# Side-chain replacements in a minibinder against carbon monoxide dehydrogenase

The target was an Alkalicoccus protein annotated as carbon monoxide dehydrogenase, possibly just one domain of it.

Target sequence: MIHGNGKITLPGRRAAIMDQLQDPDVLKESMMGCRKLTELEKNKYQAELEIGVPGVKGVYEAVLTIEEGEYPKRCQMLVQGEGKPGSVEAAGEIKLTSRKNGETLLHYSYTASVQGTVASLGKPVLNGAAKVIINDFFKKAKKEIVKDQKENSS

The site was a largely nonpolar groove between the target's strands and helices, with charged residues around its rim. The starting binder had 69 residues in two helices, with helix 1 running along the groove and helix 2 alongside.

Starting binder: NKEKEKFEKKLVKLVLIAFINLVIFLLELDLYFAASGGKISPEEFKKFIEDFKKEQEKSAKKFKKLMKQ

Predicted starting complex, target first:
């Protein structure tokens, strides 16, 4: 079973104008390879994904679930992907803590199970790759958040 | 306060996107690994990771749009 955890400090800021994040089209466009996204019920989505590399593509069904603890400060997440060559299940927990300087500390932890030939790469290799991918996304997302706050500072 | 709670809800969705990207990465790697007969070189693995990181940049930019909404 793949596992990891991390912490990210993000600048907190008040939003000037708020739109709702219930728009499935925005979530759909944020998901790589997503062809269809359906909200099954509150905090539960089903996605149809076409993903892969040139010449080798697969169609997968993903079910995304957010389970509440003290939402949004503490919650659990489940992402289940299934397709012909294999399946992946990832479970995560997040905790948000406010800091005195107005920053937000985001603490996350995750586990993932892989059923397929990729499991033969072994846990250390898969753990290392998972850490790279998750850290890369958070680094890029934080960079975009910081740029946005500088542009809106008046 | 309501504005802090809205910001925190957007951060929850940020983490959801991060976990989705992890699942997609693992599914894509499994597909690639299976199609390669269960054997990929270290150079191929590194390129696969770098190509995936390029796709994550698009997801991060879409997240910026979500943060403004």

Structures and effects on binding were all computed predictions, and none was measured. A script chose the replacements, and each trial was compared with the baseline, the best design up to that point.

## Trial 1: F19L + Q56L

Binder F19 lay against target M77, G92, Y110 and I134, while Q56 hydrogen-bonded to target D136 and the I133 backbone. The modelled interaction held steady. L19 reached only M77, and L56 traded the hydrogen bonds for packing, so the losses were apparently affordable or offset. The starting design remained the baseline.

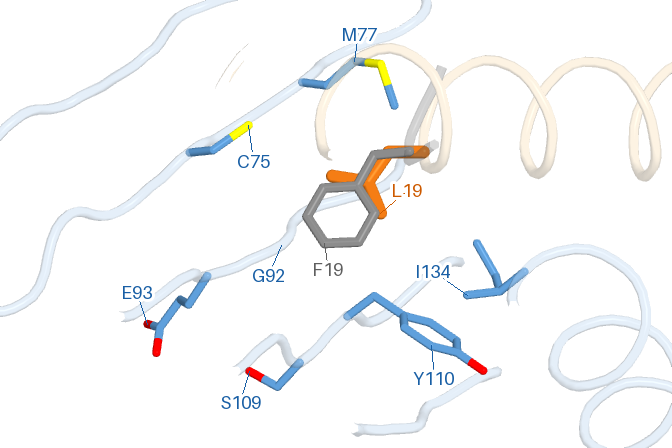
F19L near target M77, Y110 and I134, with the old side chain gray, the new one orange and target residues blue. In every panel, a dashed line is a polar contact in that particular model; the discussion ignores those that don't recur across predictions.

## Trial 2: E8Q + F25L

Binder E8 rested on target P72, K73 and L96, and F25 on target A129 and I133. The modelled interaction weakened, and the pair was dropped. Q8 had no lasting contact, whereas L25 kept both partners. Removing a negative charge beside K73 may have mattered, as may the smaller surface of leucine.

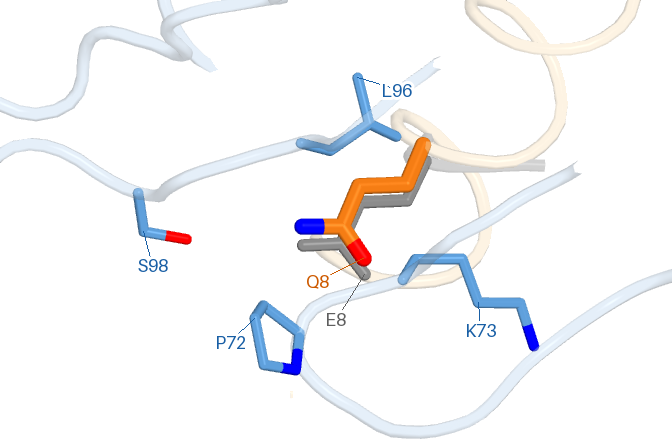
E8Q with target P72, K73, L96 and S98.

## Trial 3: E3F + F52L

Binder E3 formed a salt bridge with target R14, and F52 spanned target M32 and I133. This pair made the modelled interaction much weaker and was discarded. F3 touched target N152 instead, and L52 retained only I133. Either the lost charge pairing or the lost cover over M32 could have contributed.

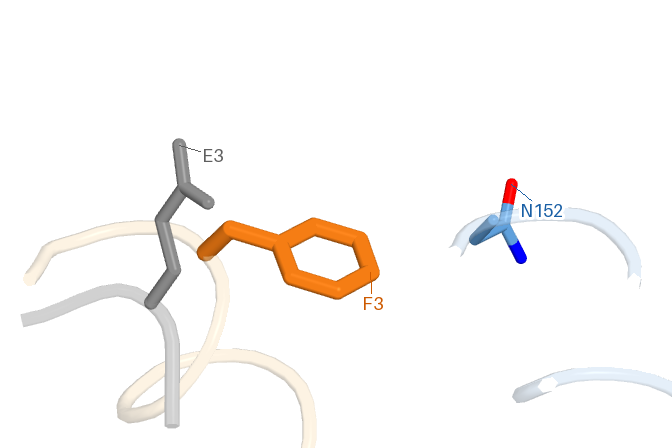
E3F near target N152, with the old binder overlaid on the new pose.

## Trial 4: A18E + L27F

Binder A18 faced target F137 and F138, while binder L27 sat among target I51, Y60, G81, S87 and V88. A large weakening of the modelled interaction followed. F27 kept the same neighbours, and E18 added target I134. Burying a carboxylate among nonpolar groups was a plausible cost, although the larger F27 could also have crowded the groove.

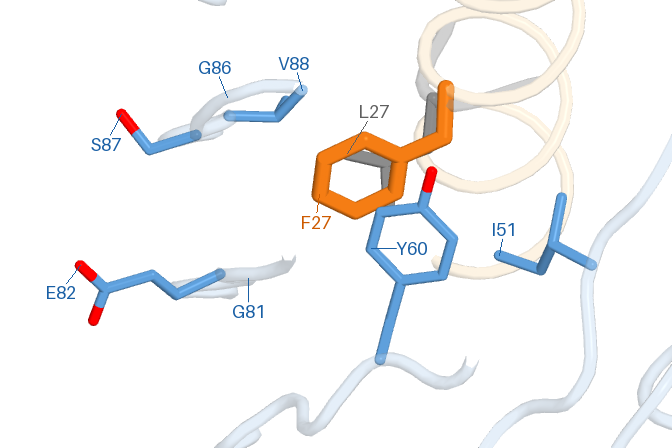
L27F among target I51, Y60, G81, S87 and V88.

## Trial 5: I17L + E28Q

Binder I17 touched target F137, and E28 lay on target I51 and G52, hydrogen-bonding to the G52 backbone. There was little change in the modelled interaction, so the baseline stayed. L17 also reached target S30 and M31, while Q28 kept only I51. The added packing may have balanced the lost bond.

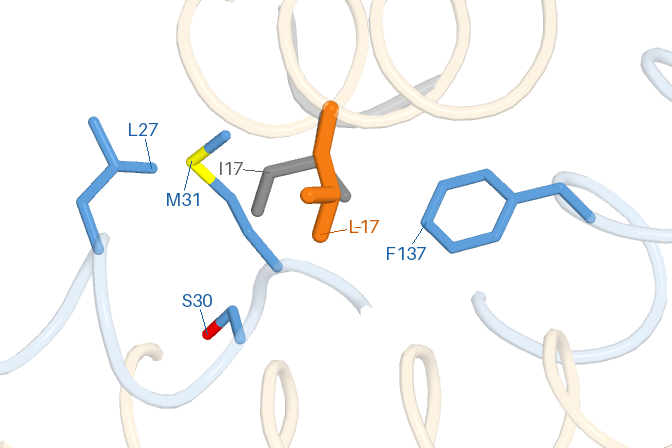
I17L with target L27, S30, M31 and F137.

## Trial 6: L22S + Q56M

Binder L22 nestled against target Y110, A130 and I134, and Q56 made its two hydrogen bonds nearby. The modelled interaction became far weaker. S22 touched only I134, and M56 lay on target I133 and F137 without either bond. Since Q56L had given up those bonds in an even trial, the small polar serine was the likelier cause.

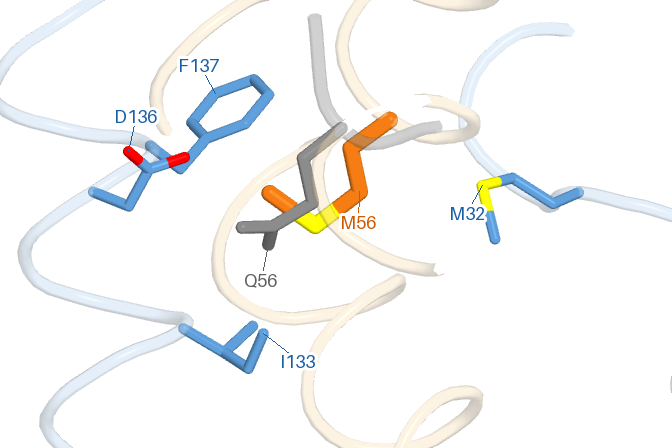
Q56M with target M32, I133, D136 and F137.

## Trial 7: L16I + Q56M

Binder L16 contacted target I66 and M77, and Q56 bonded to the target's I133 backbone and D136. The result was a weaker modelled interaction, and neither replacement was kept. I16 shifted toward target L21, L27 and S30, while M56 again offered only packing. Branching near the backbone may have cost position 16 its reach, but Q56M could have shared the blame.

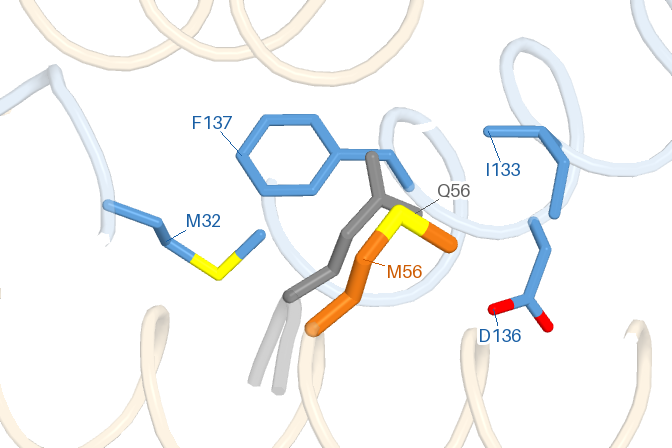
Q56M beside target I133, D136 and F137.

## Trial 8: E3Q + A18Y

Binder E3 was paired with target R14, and A18 occupied the space by target F137 and F138. Together the replacements sharply weakened the modelled interaction. Q3 lost steady contact, and Y18 met target Y108, I134 and F137. Several contacts near the start of helix 1 also vanished, suggesting that the bulky ring or the lost salt bridge had unsettled the helix.

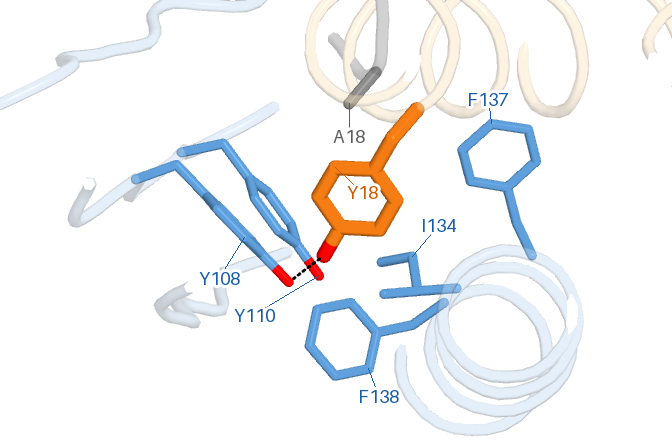
A18Y among target Y108, Y110, I134, F137 and F138.

## Trial 9: E28D + L29I

Binder E28 engaged target I51 and G52, and L29 leaned on target V118. The modelled interaction came out weaker, leaving the baseline in place. D28 preserved the backbone hydrogen bond and I29 still met V118, so the local contacts explained little. Both new residues generally favor helices less than the originals, which may have played a part.

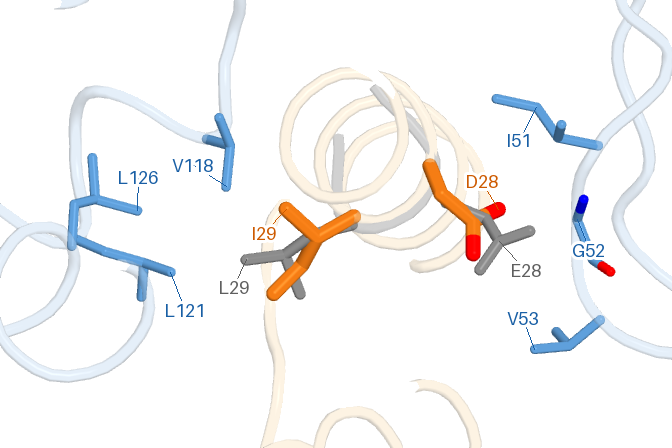
E28D + L29I with target I51, G52, V53, V118, L121 and L126.

## Trial 10: L22A + A34F

Binder L22 filled the space between target Y110, A130 and I134, whereas A34 only grazed target T117. The pair weakened the modelled interaction and was set aside. F34 found target P85, but A22, like serine before it, retained only I134. The two trials suggested that this pocket needed a sizeable nonpolar side chain, though neither isolated the effect.

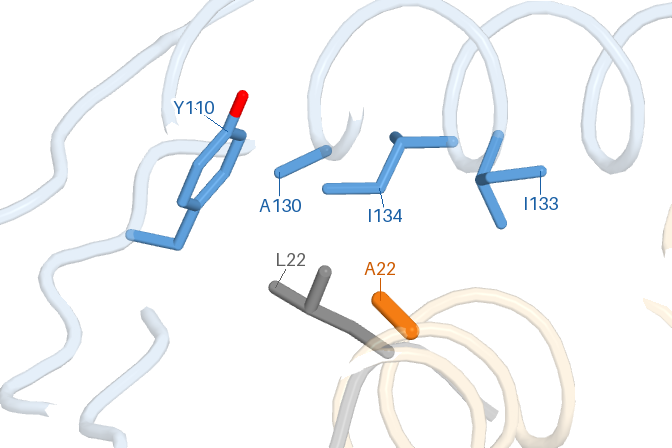
L22A with target Y110, A130, I133 and I134.

## Trial 11: F7W + A18F

Binder F7 lay over target G12, and A18 against target F137 and F138. With both enlarged, the modelled interaction grew weaker. W7 spread onto target L10, P11, I145 and Q149, and F18 added target Y108 and I134, so extra contacts did not ensure a gain. Every enlargement of A18 had now accompanied a setback, consistent with limited room there.

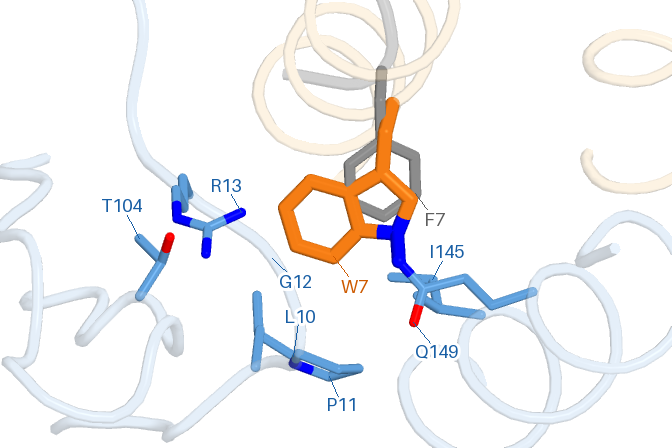
F7W near target L10, P11, G12, I145 and Q149, with the old binder overlaid on the new pose.

## Trial 12: E8D + V23I

Binder E8 adjoined target P72, K73 and L96, and V23 rested on target V79 and V88. The modelled interaction was essentially unchanged, and the baseline stood. D8 formed a salt bridge with target R14 and a hydrogen bond with target Y71, while I23 added target A90. Unlike glutamine, aspartate kept the negative charge, which may explain why it found new partners.

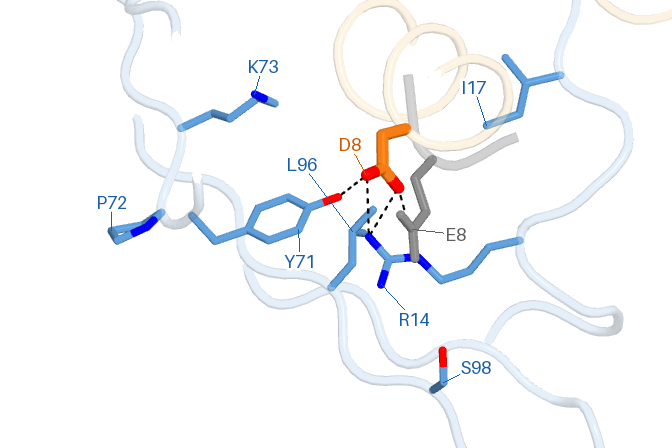
E8D with target R14, Y71, P72, K73 and L96.

## Trial 13: K6R + F48A

Binder K6 touched target M18, and F48 touched target V53. Replacing them left the modelled interaction about where it was, and the pair was not adopted. R6 only brushed target Q22, and A48 had no persistent partner. Both original contacts therefore appeared to be peripheral.

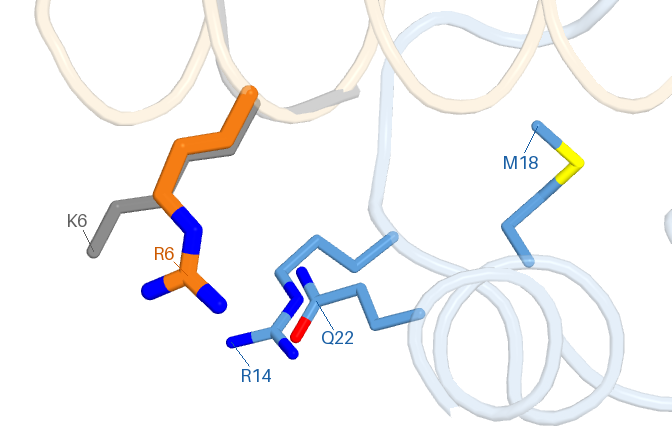
K6R near target R14, M18 and Q22.

## Trial 14: L14I + E57F

Binder L14 met target F137 and A141, while E57 lay along target K140. The modelled interaction was neither stronger nor weaker, so neither was kept. I14 lost A141, but F57 covered F137, K140 and A141. Packing gained by helix 2 may have made up for what helix 1 gave away.

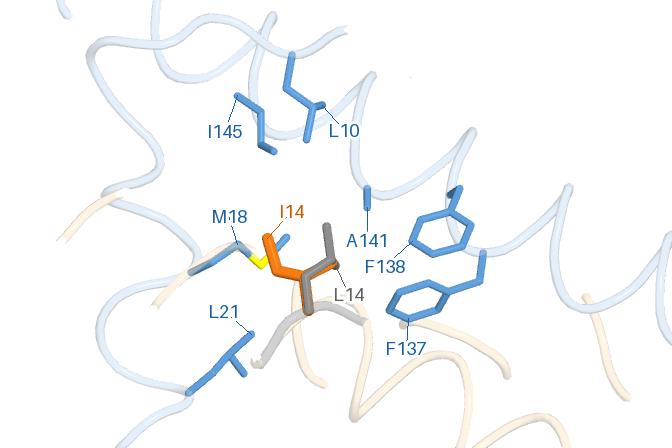
L14I with target L10, M18, L21, F137, F138, A141 and I145.

## Trial 15: K13H + F63V

Binder K13 rested against target L21, and F63 had no consistent contact. No real shift appeared in the modelled interaction, and the baseline was retained. H13 touched target L27 instead, and V63 just skimmed target F137. Neither position seemed to bear much load in this pose.

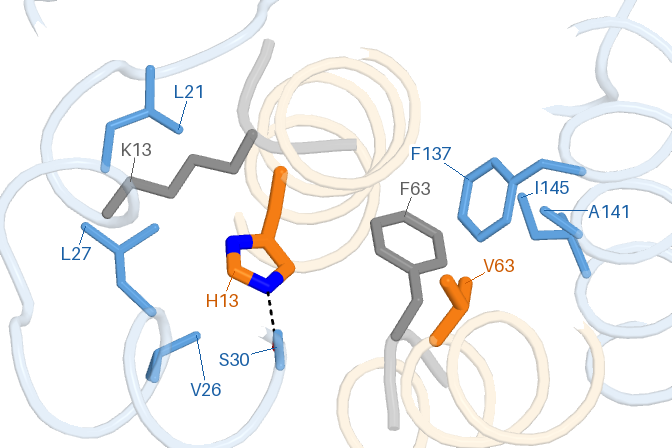
K13H + F63V near target L21, V26, L27, S30 and F137.

## Trial 16: K4E + I20A

Binder K4 hydrogen-bonded to target S98, and I20 pressed against target M31, L64 and V79. The modelled interaction became stronger, and this design became the baseline. E4 kept the S98 bond, while A20 touched only M31. New salt bridges joined binder E8 to target K73 and binder K10 to target D19. The charge reversal may have suited the region around K73, or alanine may have relieved crowding; the trial could not separate the two.

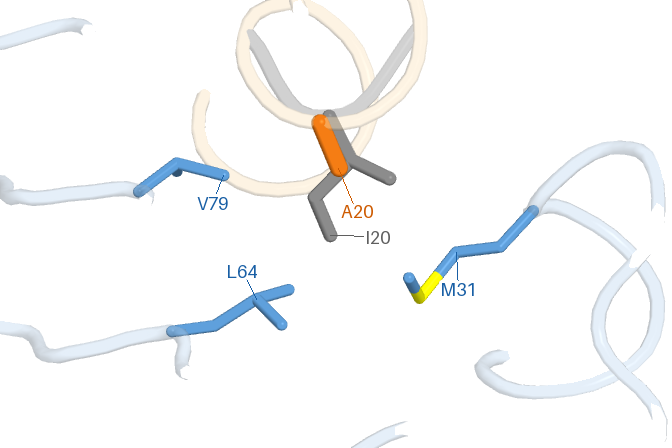
I20A with target M31, L64 and V79.

## Trial 17: A60I + K64I

In the new baseline, binder A60 scarcely reached target K140 and E144, and K64 sat near the similarly charged target K147. These replacements strengthened the modelled interaction, and both were carried forward alongside K4E + I20A. I60 settled onto target F137, K140 and A141, and I64 onto target E144, while binder E57 gained a salt bridge with K140. Filling a gap and removing a repulsion probably helped, in unknown shares.

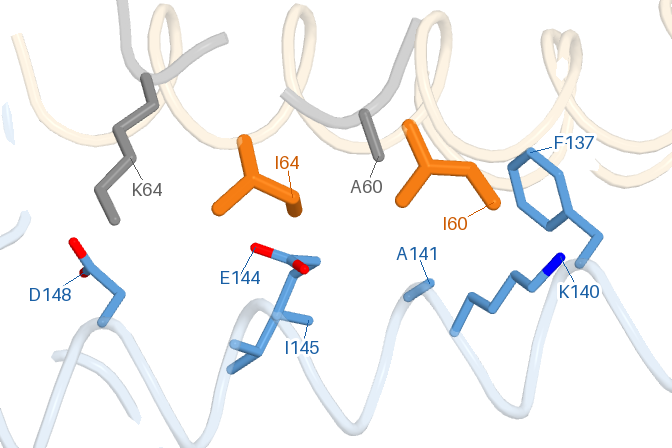
A60I + K64I near target F137, K140, A141 and E144, with the old binder overlaid on the new pose.

## Trial 18: F33V + K53M

Binder F33 covered target T117, V118 and L121, while K53 lay on target D136 and hydrogen-bonded through its backbone to target K140. The modelled interaction stayed level, as did the choice of baseline. M53 preserved both contacts, and V33 kept only T117. Binder L29 and I40 picked up L121, perhaps compensating for the missing ring.

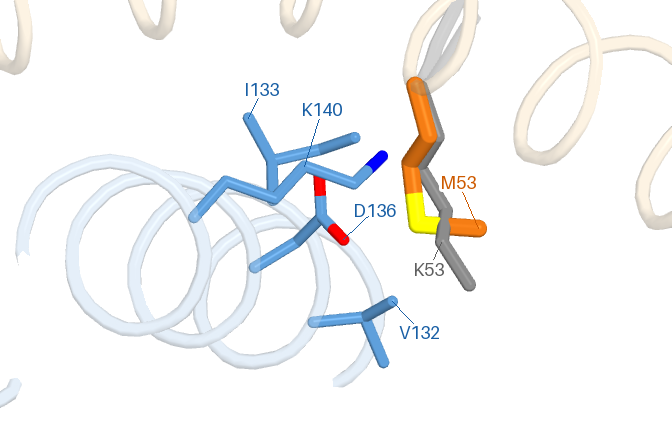
K53M with target V132, I133, D136 and K140.

## Trial 19: E3S + L26F

Binder E3 now made only glancing contact with target I17, and L26 sat against target I2, V88 and V114. The modelled interaction hardly moved, and the pair was not kept. S3 touched target R14 and hydrogen-bonded to the target A15 backbone, while F26 added target L126 and A130. The ring apparently fitted without benefit, and an acid at position 3 seemed dispensable in this baseline.

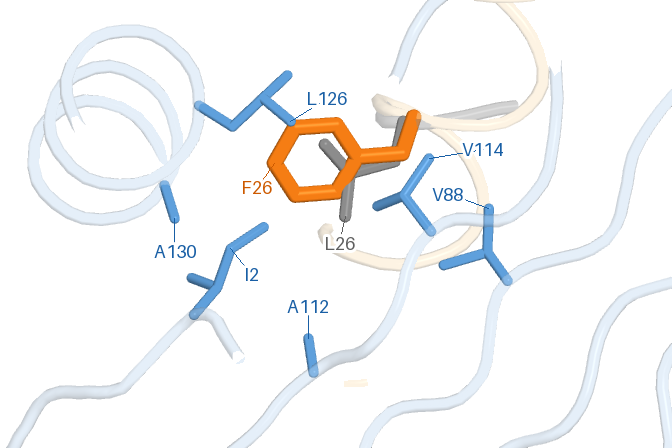
L26F among target I2, V88, A112, V114, L126 and A130.

## The resulting design

The best design came from trial 17 and carried K4E + I20A + A60I + K64I. Its modelled interaction was much stronger than that of the starting binder, and its interface was predicted with confidence.

Final binder: NKEEEKFEKKLVKLVLIAFANLVIFLLELDLYFAASGGKISPEEFKKFIEDFKKEQEKSIKKFIKLMKQ

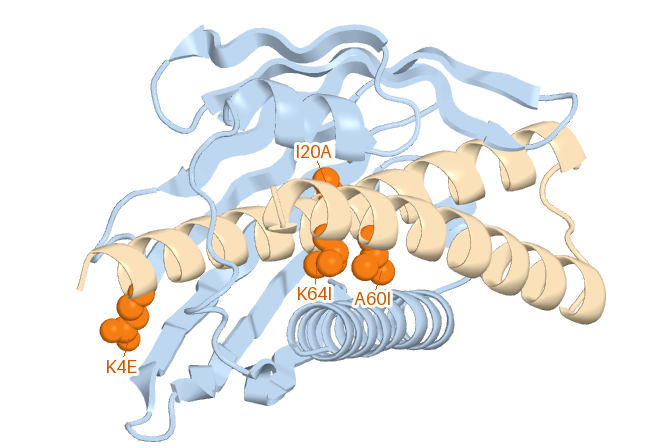
The final complex, with the target pale blue, the binder pale orange and the side chains that differ from the start as orange spheres.

## What the predictions favored

The predictions favored a nonpolar face on helix 1, with binder L11, V12, V15, L16, F19, V23, L26 and L27 against the target's strands and L22 in the pocket formed by target Y110, A130 and I134. Small residues suited binder position 18, facing target F137 and F138, and position 20, near target M31. On helix 2, the favored design had isoleucines at 60 and 64 along the target's F137 to E144 stretch, with binder F52 covering target M32 and I133.

At the rim, the model preferred acids at binder positions 4 and 8, which both paired with target K73 and hydrogen-bonded to target S98 in the final complex. Binder D30 anchored the far end through the target T117 and V118 backbone.

The choices to avoid appeared to be bulk or charge at binder position 18, a short side chain at 22, and a positive charge at 64 near target K147. Because every trial changed two residues, these preferences remained inferences, but matching size and charge to each site seemed to matter more than simply adding contacts.